The target is a GCN5-related N-acetyltransferase from Bacteria, possibly one domain of the full protein.

Target sequence: MIHIRPADKRDAPTVFPWRNSENVRKSSLSSQKINWEAHNAWFNASLLSQEKRLFMIESQNMAVGCLRFDFLENDAVEISIYLDPLQCGKGYGKEGLLQGIAWLSNAGFNFKKIIAKILPENVISKALFQSVGFNPKYEVFELELT

Starting antibody, heavy and light variable chains, each numbered sequentially from 1: VH: QVQLQESGAEVMKPGASVKISCKATGYLSDNNFFEWVKQRPGHGLEWIGEIFASLGFTYYNEKFKGKATFTADTSSNTAYMQLSSLTSEDSAVYYCARIYKGKSYWGQGTTLTVSS VL: DIELTQSPATLSVTPGDSVSLSCRASQSVGDNLHWYQQKSHESPRLLIKYGSKLSSGIPSRFSGSGSGTDFTLSINSVETEDFGMYFCQQPVPQFITFGGGTKLEIK

Structure prediction before any mutation:
Amino acid sequence: MIHIRPADKRDAPTVFPWRNSENVRKSSLSSQKINWEAHNAWFNASLLSQEKRLFMIESQNMAVGCLRFDFLENDAVEISIYLDPLQCGKGYGKEGLLQGIAWLSNAGFNFKKIIAKILPENVISKALFQSVGFNPKYEVFELELT
Amino acid sequence: QVQLQESGAEVMKPGASVKISCKATGYLSDNNFFEWVKQRPGHGLEWIGEIFASLGFTYYNEKFKGKATFTADTSSNTAYMQLSSLTSEDSAVYYCARIYKGKSYWGQGTTLTVSS
Amino acid sequence: DIELTQSPATLSVTPGDSVSLSCRASQSVGDNLHWYQQKSHESPRLLIKYGSKLSSGIPSRFSGSGSGTDFTLSINSVETEDFGMYFCQQPVPQFITFGGGTKLEIK
């Protein structure tokens, strides 16, 4: 049984190794390691932001993941999830997403859609988000000019 | 149809605490925000904060952190707001509300008077 | 926080006049702006949802327009029952805000 709760500044050290884990970095849009000072500044700024919401995913009072919502233009919301690599494969991701979506869906603000940005090779994340009702929309192709 | 019934008016002394209740009829046990709003005479509506009752987590307007505490009892469909360390600035009408997808349900208001 | 600025603070009118009330958001809320009426000693009542949609049971003399940052509530041919306070509200979770209100009073 898991529950989500709003994050607070004491959660920054817990989330830091998850964001820097090899599995999470290989599955993200950026593979570069993040130093503690940058992470802590980002985490605390996110807690105060009107455009971001951070939640911890907990199992029996132990943190097992983190959800992030980013409110975007045109009433869209981007959702991101970080799991403790040692807690993968236990259904925590799916249940955490479902609770976060329920929270968002009951808001008075009429959000138009929820999006997830997933690298083409990240089959695990694709399966996870499809299991809660997301559908693929389009691909982004990039040409580096430097 | 959701209806919200608040507890009755309160007269309190400075330094005391008070707990205001908000009972929802027609409320199911999941997926509802309860909003709390303050209105002083001659002032507008001031959002105190909210509780998401199905998951039990709360968020407070910074001005009311340490002043207000929210709880909910899902078995009785009742939300509570406790106000602590009362001063004359806390004299107001307090509303609970449910604001959901173009619908808005408000309690009748609870008048709190804190007399010096 | 998203600040909502209402103007004017007070409108003094005679029944039958038509009026417009303004609400300006400090940043875009899309169409997520609602208008409430509050009569003396009553709870707020939802008039207009999502900038322009009339709430159930509200007379058609009320209308709303605007999106993004600039919103208008219009009352065509004010009736005596319309006097009271009018508030705009944006419902962003964890940062809900209200405008300061416009008092509509009899001249």
């Amino acid at each position: 049984m898991i529950h989500i709760r709003p994050a607070d500044k004491r959660d920054a050290p817990t989330v830091f190794p998850w964001r820097n884990s090899e599995n999470v970095r290989k599955s993200s849009l950026s593979s570069q390691k993040i130093n503690w000072e940058a992470h802590n500044a980002w985490f605390n700024a996110s807690l105060l932001s009107q455009e971001k919401r951070l939640f911890m995913i907990e199992s029996q009072n132990m943190a097992v993941g983190c959800l992030r919502f980013d409110f975007l233009e045109n009433d869209a919301v981007e959702i991101s999830i970080y799991l403790d690599p040692l807690q993968c494969g236990k259904g925590y991701g799916k249940e955490g997403l479902l609770q976060g979506i329920a929270w968002l869906s009951n808001a008075g603000f009429n959000f138009k859609k929820i999006i997830a940005k997933i690298l083409p090779e990240n089959v695990i994340s694709k399966a996870l988000f499809q299991s809660v009702g997301f559908n693929p929309k389009y691909e982004v192709f990039e040409l580096e000019l430097t | 149809q959701v209806q919200l019934q608040e507890s009755g008016a309160e007269v309190m002394k400075p330094g005391a605490s008070v707990k205001i209740s908000c009972k929802a009829t027609g409320y199911l046990s999941d997926n509802n925000f309860f909003e709390w709003v303050k209105q002083r005479p001659g002032h507008g509506l001031e959002w105190i904060g909210e509780i998401f009752a199905s998951l039990g987590f709360t968020y407070y307007n910074e001005k009311f952190k340490g002043k207000a505490t929210f709880t909910a009892d899902t078995s009785s469909n009742t939300a509570y707001m406790q106000l602590s360390s009362l001063t004359s600035e806390d004299s107001a009408v307090y509303y609970c509300a449910r604001i959901y997808k173009g619908k808005s349900y408000w309690g009748q208001g609870t008048t709190l008077t804190v007399s010096s | 926080d998203i600040e909502l600025t209402q103007s004017p603070a007070t409108l003094s009118v005679t029944p039958g006049d038509s009026v417009s009330l303004s609400c300006r958001a400090s940043q875009s809320v899309g169409d997520n702006l609602h208008w409430y009426q509050q009569k003396s000693h009553e709870s707020p009542r939802l008039l207009i949802k999502y900038g322009s949609k009339l709430s159930s049971g509200i007379p058609s003399r009320f209308s709303g327009s605007g999106s993004g940052t600039d919103f208008t509530l219009s009352i065509n041919s004010v009736e005596t029952e319309d006097f009271g306070m009018y508030f705009c509200q944006q419902p962003v979770p964890q940062f809900i805000t209200f405008g300061g209100g416009t008092k509509l009073e009899i001249k």

All structures and binding outcomes described here come from computer prediction, not from experiment.

The first mutant carries four edits, heavy K101N with light N32H, P91L and F95Y, and its predicted binding is far weaker than that of the starting design. In the start, heavy K101 only grazes the target loop from S105 to N110. The light chain residues do more: N32 packs against target F109 and N110 and hydrogen-bonds to the N110 backbone, P91 packs on G108 and F109 and shares a backbone-to-backbone hydrogen bond with F109, and F95 packs on Q50 and R53. The model finds no reliable placement for the mutant, so its new contacts can't be read. Four positions change at once, and the loss can't be pinned on any one of them. The starting design remains the best design so far.

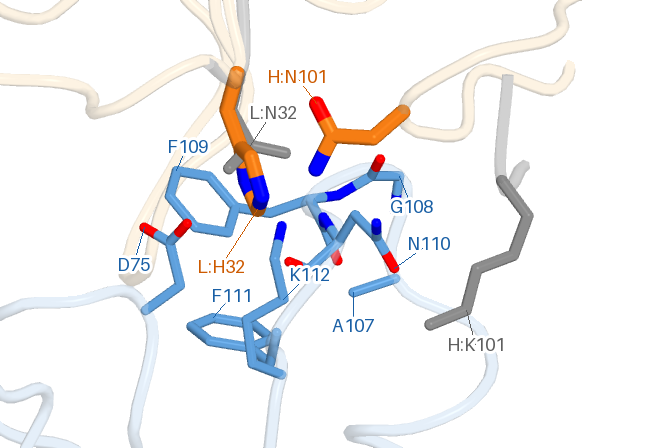
Heavy K101N and light N32H laid onto the earlier design's pose, with the old side chains in gray, the new ones in orange and target residues D75, A107, G108, F109, N110, F111 and K112 in blue. Only one of the repeated predictions is pictured each time, with dashes for its possible hydrogen bonds; the discussion ignores those that don't recur across predictions.

Heavy I99K, tested alone on the starting design, is predicted to be strongly deleterious. I99 sits in CDR-H3 and makes only marginal contact with target N106, A107 and G108. The edit swaps an oily side chain for a charged one, but so light a contact does not explain so large a drop, and the mutant has no dependable pose to consult. The starting design stays in place.

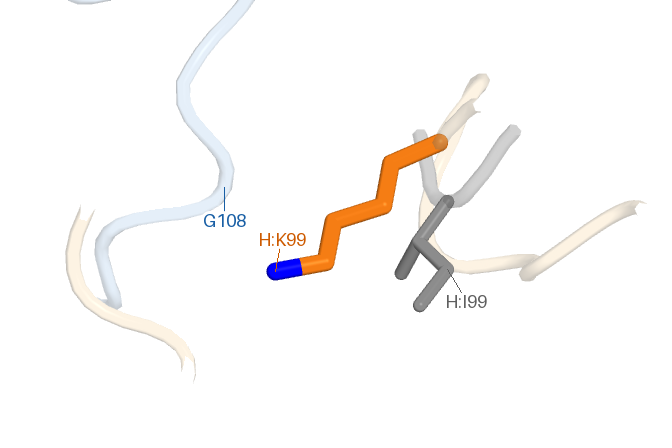
Heavy I99K, drawn with target residue G108.

Another four-edit mutant combines heavy N31D and Y100R with light G30L and P91F. It is expected to be a weaker binder than the starting design, by a plain margin. Heavy N31 and Y100 both pack on target N106 before the change, light G30 lies loosely near D75, and light P91 holds its place against G108 and F109. No trustworthy arrangement emerges for the new side chains. The edits at N31 and Y100 bring charge to places that had been neutral, which may cost packing on N106, but the four effects can't be separated. None of these edits is kept.

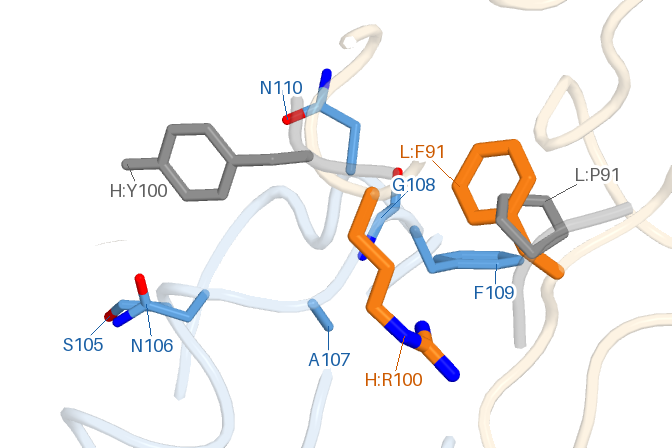
Heavy Y100R and light P91F laid onto the earlier design's pose, drawn with target residues S105, N106, A107, G108, F109 and N110.

Heavy F52I is a single edit in CDR-H2, and predicted affinity is far lower with it. F52 packs on target A102, W103 and N106, a surface centred on a large aromatic residue. Isoleucine is still hydrophobic but has no ring, so the likely loss is aromatic contact with W103. The model gives the mutant no clear pose, and F52 stays.

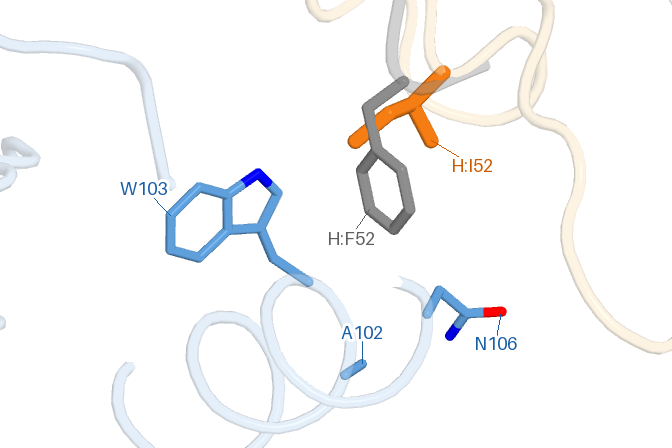
Heavy F52I laid onto the earlier design's pose, drawn with target residues A102, W103 and N106.

The next mutant joins heavy F52Y, I99V and Y100G with light F95K. Relative to the best design so far, still the start, it is predicted to be strongly deleterious. Heavy F52 and Y100 give up packing residues on the W103 and N106 side of the target, while light F95 had been packing on Q50 and R53. One plausible contributor is F95K, which sets a positive charge where an aromatic ring had met the positively charged R53. With four edits together and no settled pose, that remains a guess, and all four are dropped.

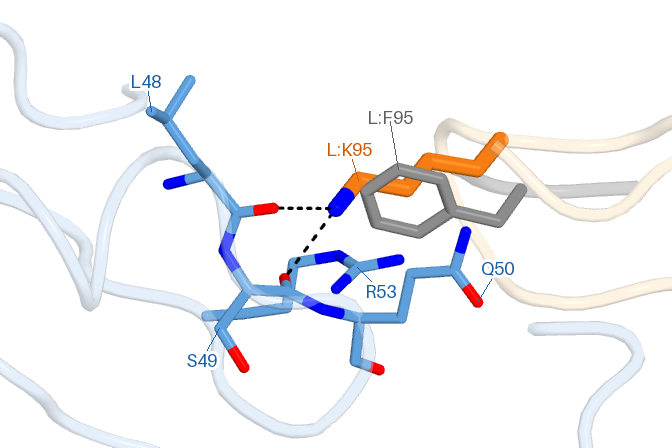
Light F95K, drawn with target residues L48, S49, Q50 and R53.

With light Q94E alone, predicted binding is far weaker. Q94, in CDR-L3, hydrogen-bonds to target R53 and packs on both R53 and W103. The edit is small in size but adds a negative charge. Charge alone would seem to favor glutamate beside an arginine, so the known contacts do not explain this result, and the mutant's own placement is too uncertain to help. Q94 is retained.

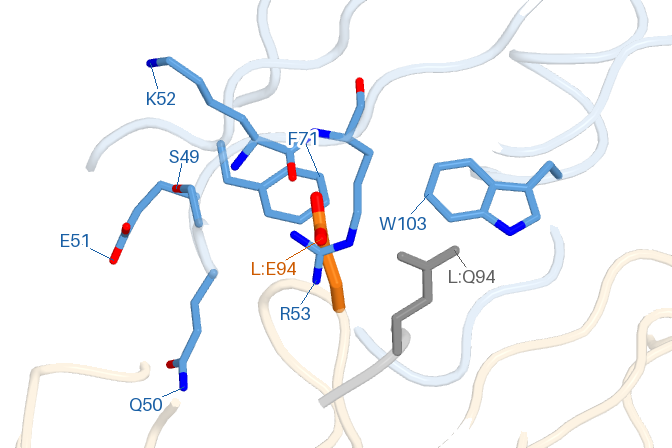
Light Q94E laid onto the earlier design's pose, drawn with target residues S49, Q50, E51, K52, R53, F71 and W103.

Heavy F52W returns to the CDR-H2 position that meets A102, W103 and N106. This mutant is expected to be a weaker binder than the starting design, plainly so. Tryptophan keeps the aromatic character that isoleucine lacks but is bulkier, so the site may have little room for a larger ring. That is an inference, since the model commits to no pose. Phenylalanine stays at 52.

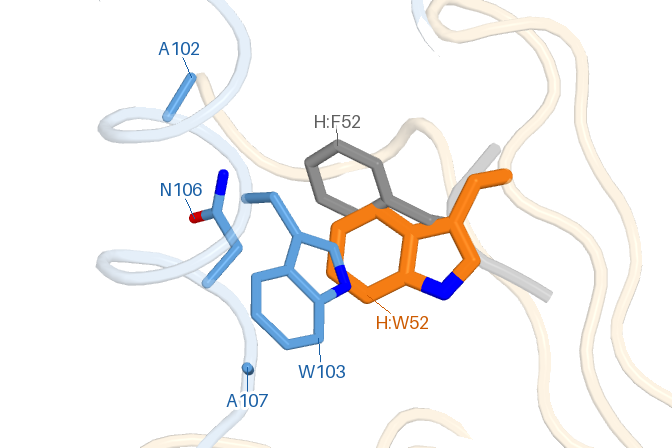
Heavy F52W, drawn with target residues A102, W103, N106 and A107.

Heavy I99K reappears, now joined by heavy G102R and light G30R and V92L. The combination is predicted to be beneficial, and it replaces the start as the best design so far. Heavy K99 now hydrogen-bonds to the backbone of target A107, and heavy R102 comes close to N110. Light R30 forms a salt bridge with E51 and E73 and hydrogen-bonds to the backbone of F71 and L72, where glycine had offered almost nothing. Light L92 packs on F109, as V92 did. Elsewhere, light D31 gains a hydrogen bond to N110, while heavy N31 and Y100 lose their packing on N106. The positive charge of R30 beside two acidic residues is the clearest likely gain, though no single edit is isolated. All four are carried forward, including I99K, which alone in the starting design was strongly unfavorable.

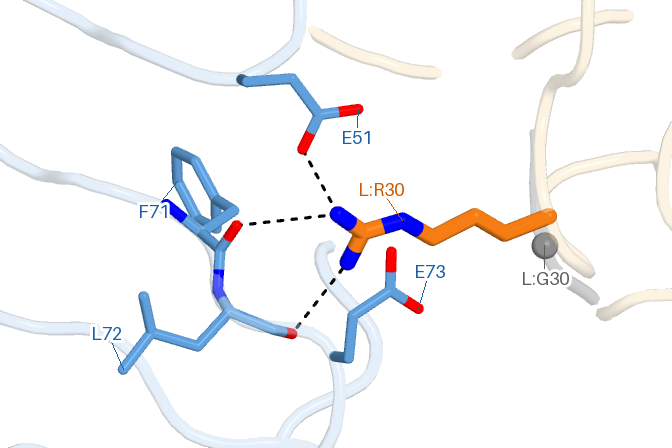
Light G30R, with the old binder laid onto the new pose, drawn with target residues E51, F71, L72 and E73.

Heavy S104F, added to that design, raises predicted affinity by a clear step. Neither the serine nor the phenylalanine, near the end of CDR-H3, has a steady contact with the target. The interface therefore offers no explanation; an effect within the antibody itself is possible but not shown. The edit is kept, and the mutant becomes the best design so far.

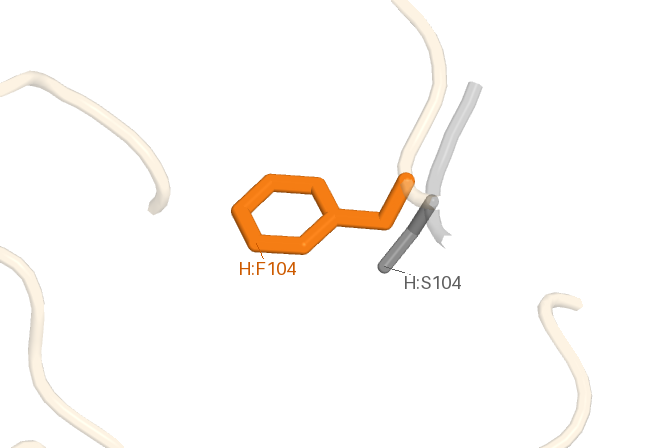
Heavy S104F, with no target residue close enough to be drawn.

For heavy A53P, predicted binding is weaker than for the design carrying F104. Position 53 has no steady target contact with either residue. Around it, heavy F52 gains packing on target A102 and N106, but heavy L55 loses its packing on I4. Proline is more rigid than alanine, so the edit may disturb the CDR-H2 loop, and the extra contacts of F52 evidently don't make up for it in the prediction. A53 stays.

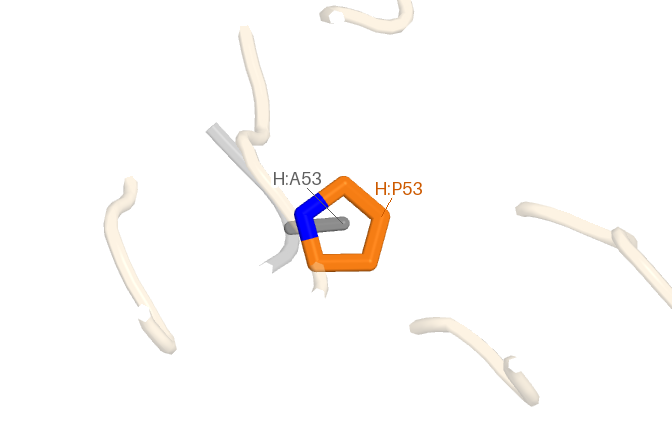
Heavy A53P, with no target residue close enough to be drawn.

Light P93G, a single edit in CDR-L3, is predicted to be strongly deleterious. P93 packs on target W103, A107 and F109, and its backbone hydrogen-bonds to R53. Glycine has no side chain to fill that hydrophobic spot, which probably accounts for at least part of the loss. The mutant gets no firm pose, and P93 is kept.

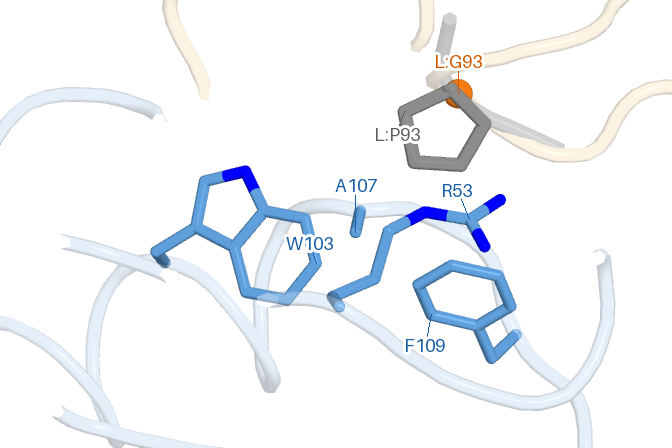
Light P93G, drawn with target residues R53, W103, A107 and F109.

Light F95G also removes a side chain from CDR-L3, and predicted affinity falls by a large margin. In the best design so far, F95 packs on target S49, Q50 and R53. Glycine gives up the whole ring, and with it, presumably, that packing. Again the model offers no convincing pose, and F95 remains.

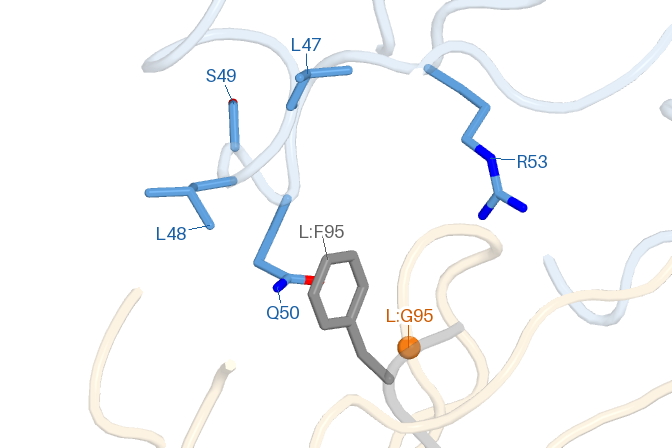
Light F95G, drawn with target residues L47, L48, S49, Q50 and R53.

Heavy K101G strips CDR-H3 position 101 down to glycine. It is expected to be a stronger binder, by a plain margin, and becomes the best design so far. Before the edit, K101 shares a backbone-to-backbone hydrogen bond with target G108; afterwards, the backbone of G101 hydrogen-bonds to N106 instead. Light Q90 loses a hydrogen bond to Q50. The lysine side chain had no listed role of its own, so removing it may cost little while the smaller, more flexible glycine lets the loop settle differently.

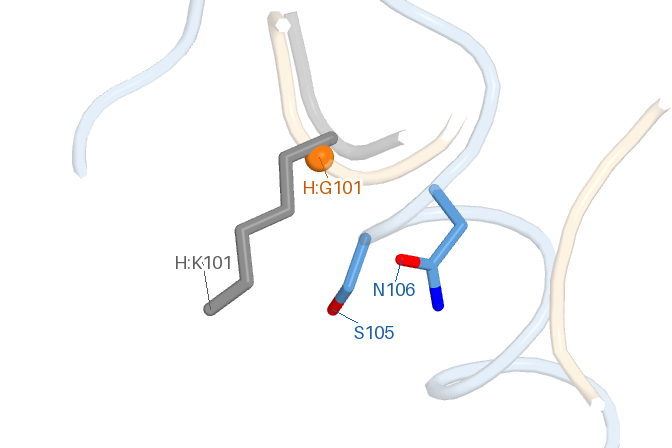
Heavy K101G, drawn with target residues S105 and N106.

A further mutant brings together heavy F52I and G101S with light R30K and P91A. Its predicted binding is far weaker than that of the design with G101. Before the change, heavy F52 packs on target W103, the backbone of heavy G101 reaches N106, light R30 holds its salt bridge with E51 and its hydrogen bonds to the F71 and L72 backbone, and light P91 only brushes A107. F52I alone was strongly unfavorable in the starting design, so it may well contribute here, but the mutant does not separate the four, and its pose is unresolved. None is adopted.

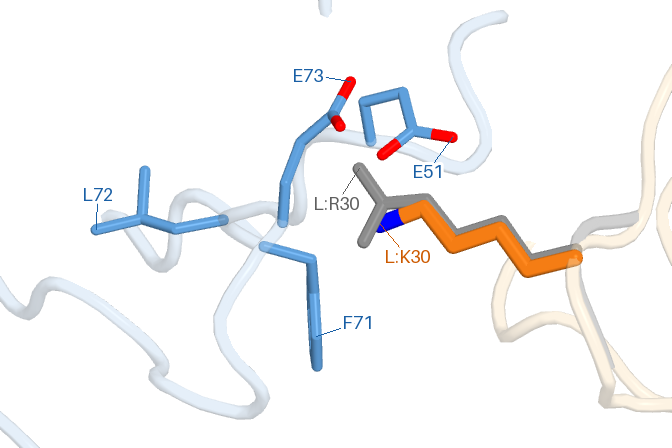
Light R30K laid onto the earlier design's pose, drawn with target residues E51, F71, L72 and E73.

The overall best is therefore the design that gained heavy K101G. It differs from the start by heavy I99K, K101G, G102R and S104F and light G30R and V92L, and it is predicted to bind far more strongly than the start.

Final antibody, heavy and light variable chains: VH: QVQLQESGAEVMKPGASVKISCKATGYLSDNNFFEWVKQRPGHGLEWIGEIFASLGFTYYNEKFKGKATFTADTSSNTAYMQLSSLTSEDSAVYYCARKYGRKFYWGQGTTLTVSS VL: DIELTQSPATLSVTPGDSVSLSCRASQSVRDNLHWYQQKSHESPRLLIKYGSKLSSGIPSRFSGSGSGTDFTLSINSVETEDFGMYFCQQPLPQFITFGGGTKLEIK

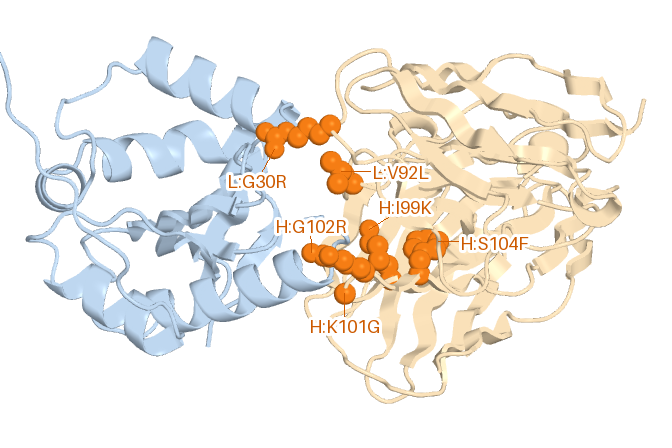
The whole final complex, with the target in pale blue, the binder in pale orange and the side chains that differ from the start as orange spheres.

What this target wants from a binder, as far as the predictions go, is an aromatic and hydrophobic core with well-placed polar contacts around it. Heavy F52 faces W103 and is best left as phenylalanine: isoleucine and tryptophan each lower predicted affinity alone, and tyrosine appears only in an unfavorable combination. Light P93 and F95 should keep their side chains, since glycine at either is strongly unfavorable. Light Q94 is best kept beside R53, and a negative charge there is one to avoid.

At the acidic patch of E51 and E73, arginine at light 30 is the favored choice, though it arrived with three other edits, and leucine and lysine there were tried only in losing combinations. Heavy K99 and R102 add polar contacts to A107, N110 and F111 in the final model, but lysine at 99 is favored only in company. Heavy 101 favors glycine over lysine, and heavy 104 favors phenylalanine over serine for reasons the contacts don't reveal. Proline at heavy 53 is better avoided. Light P91 is safest unchanged, with the caution that its replacements were never tested alone.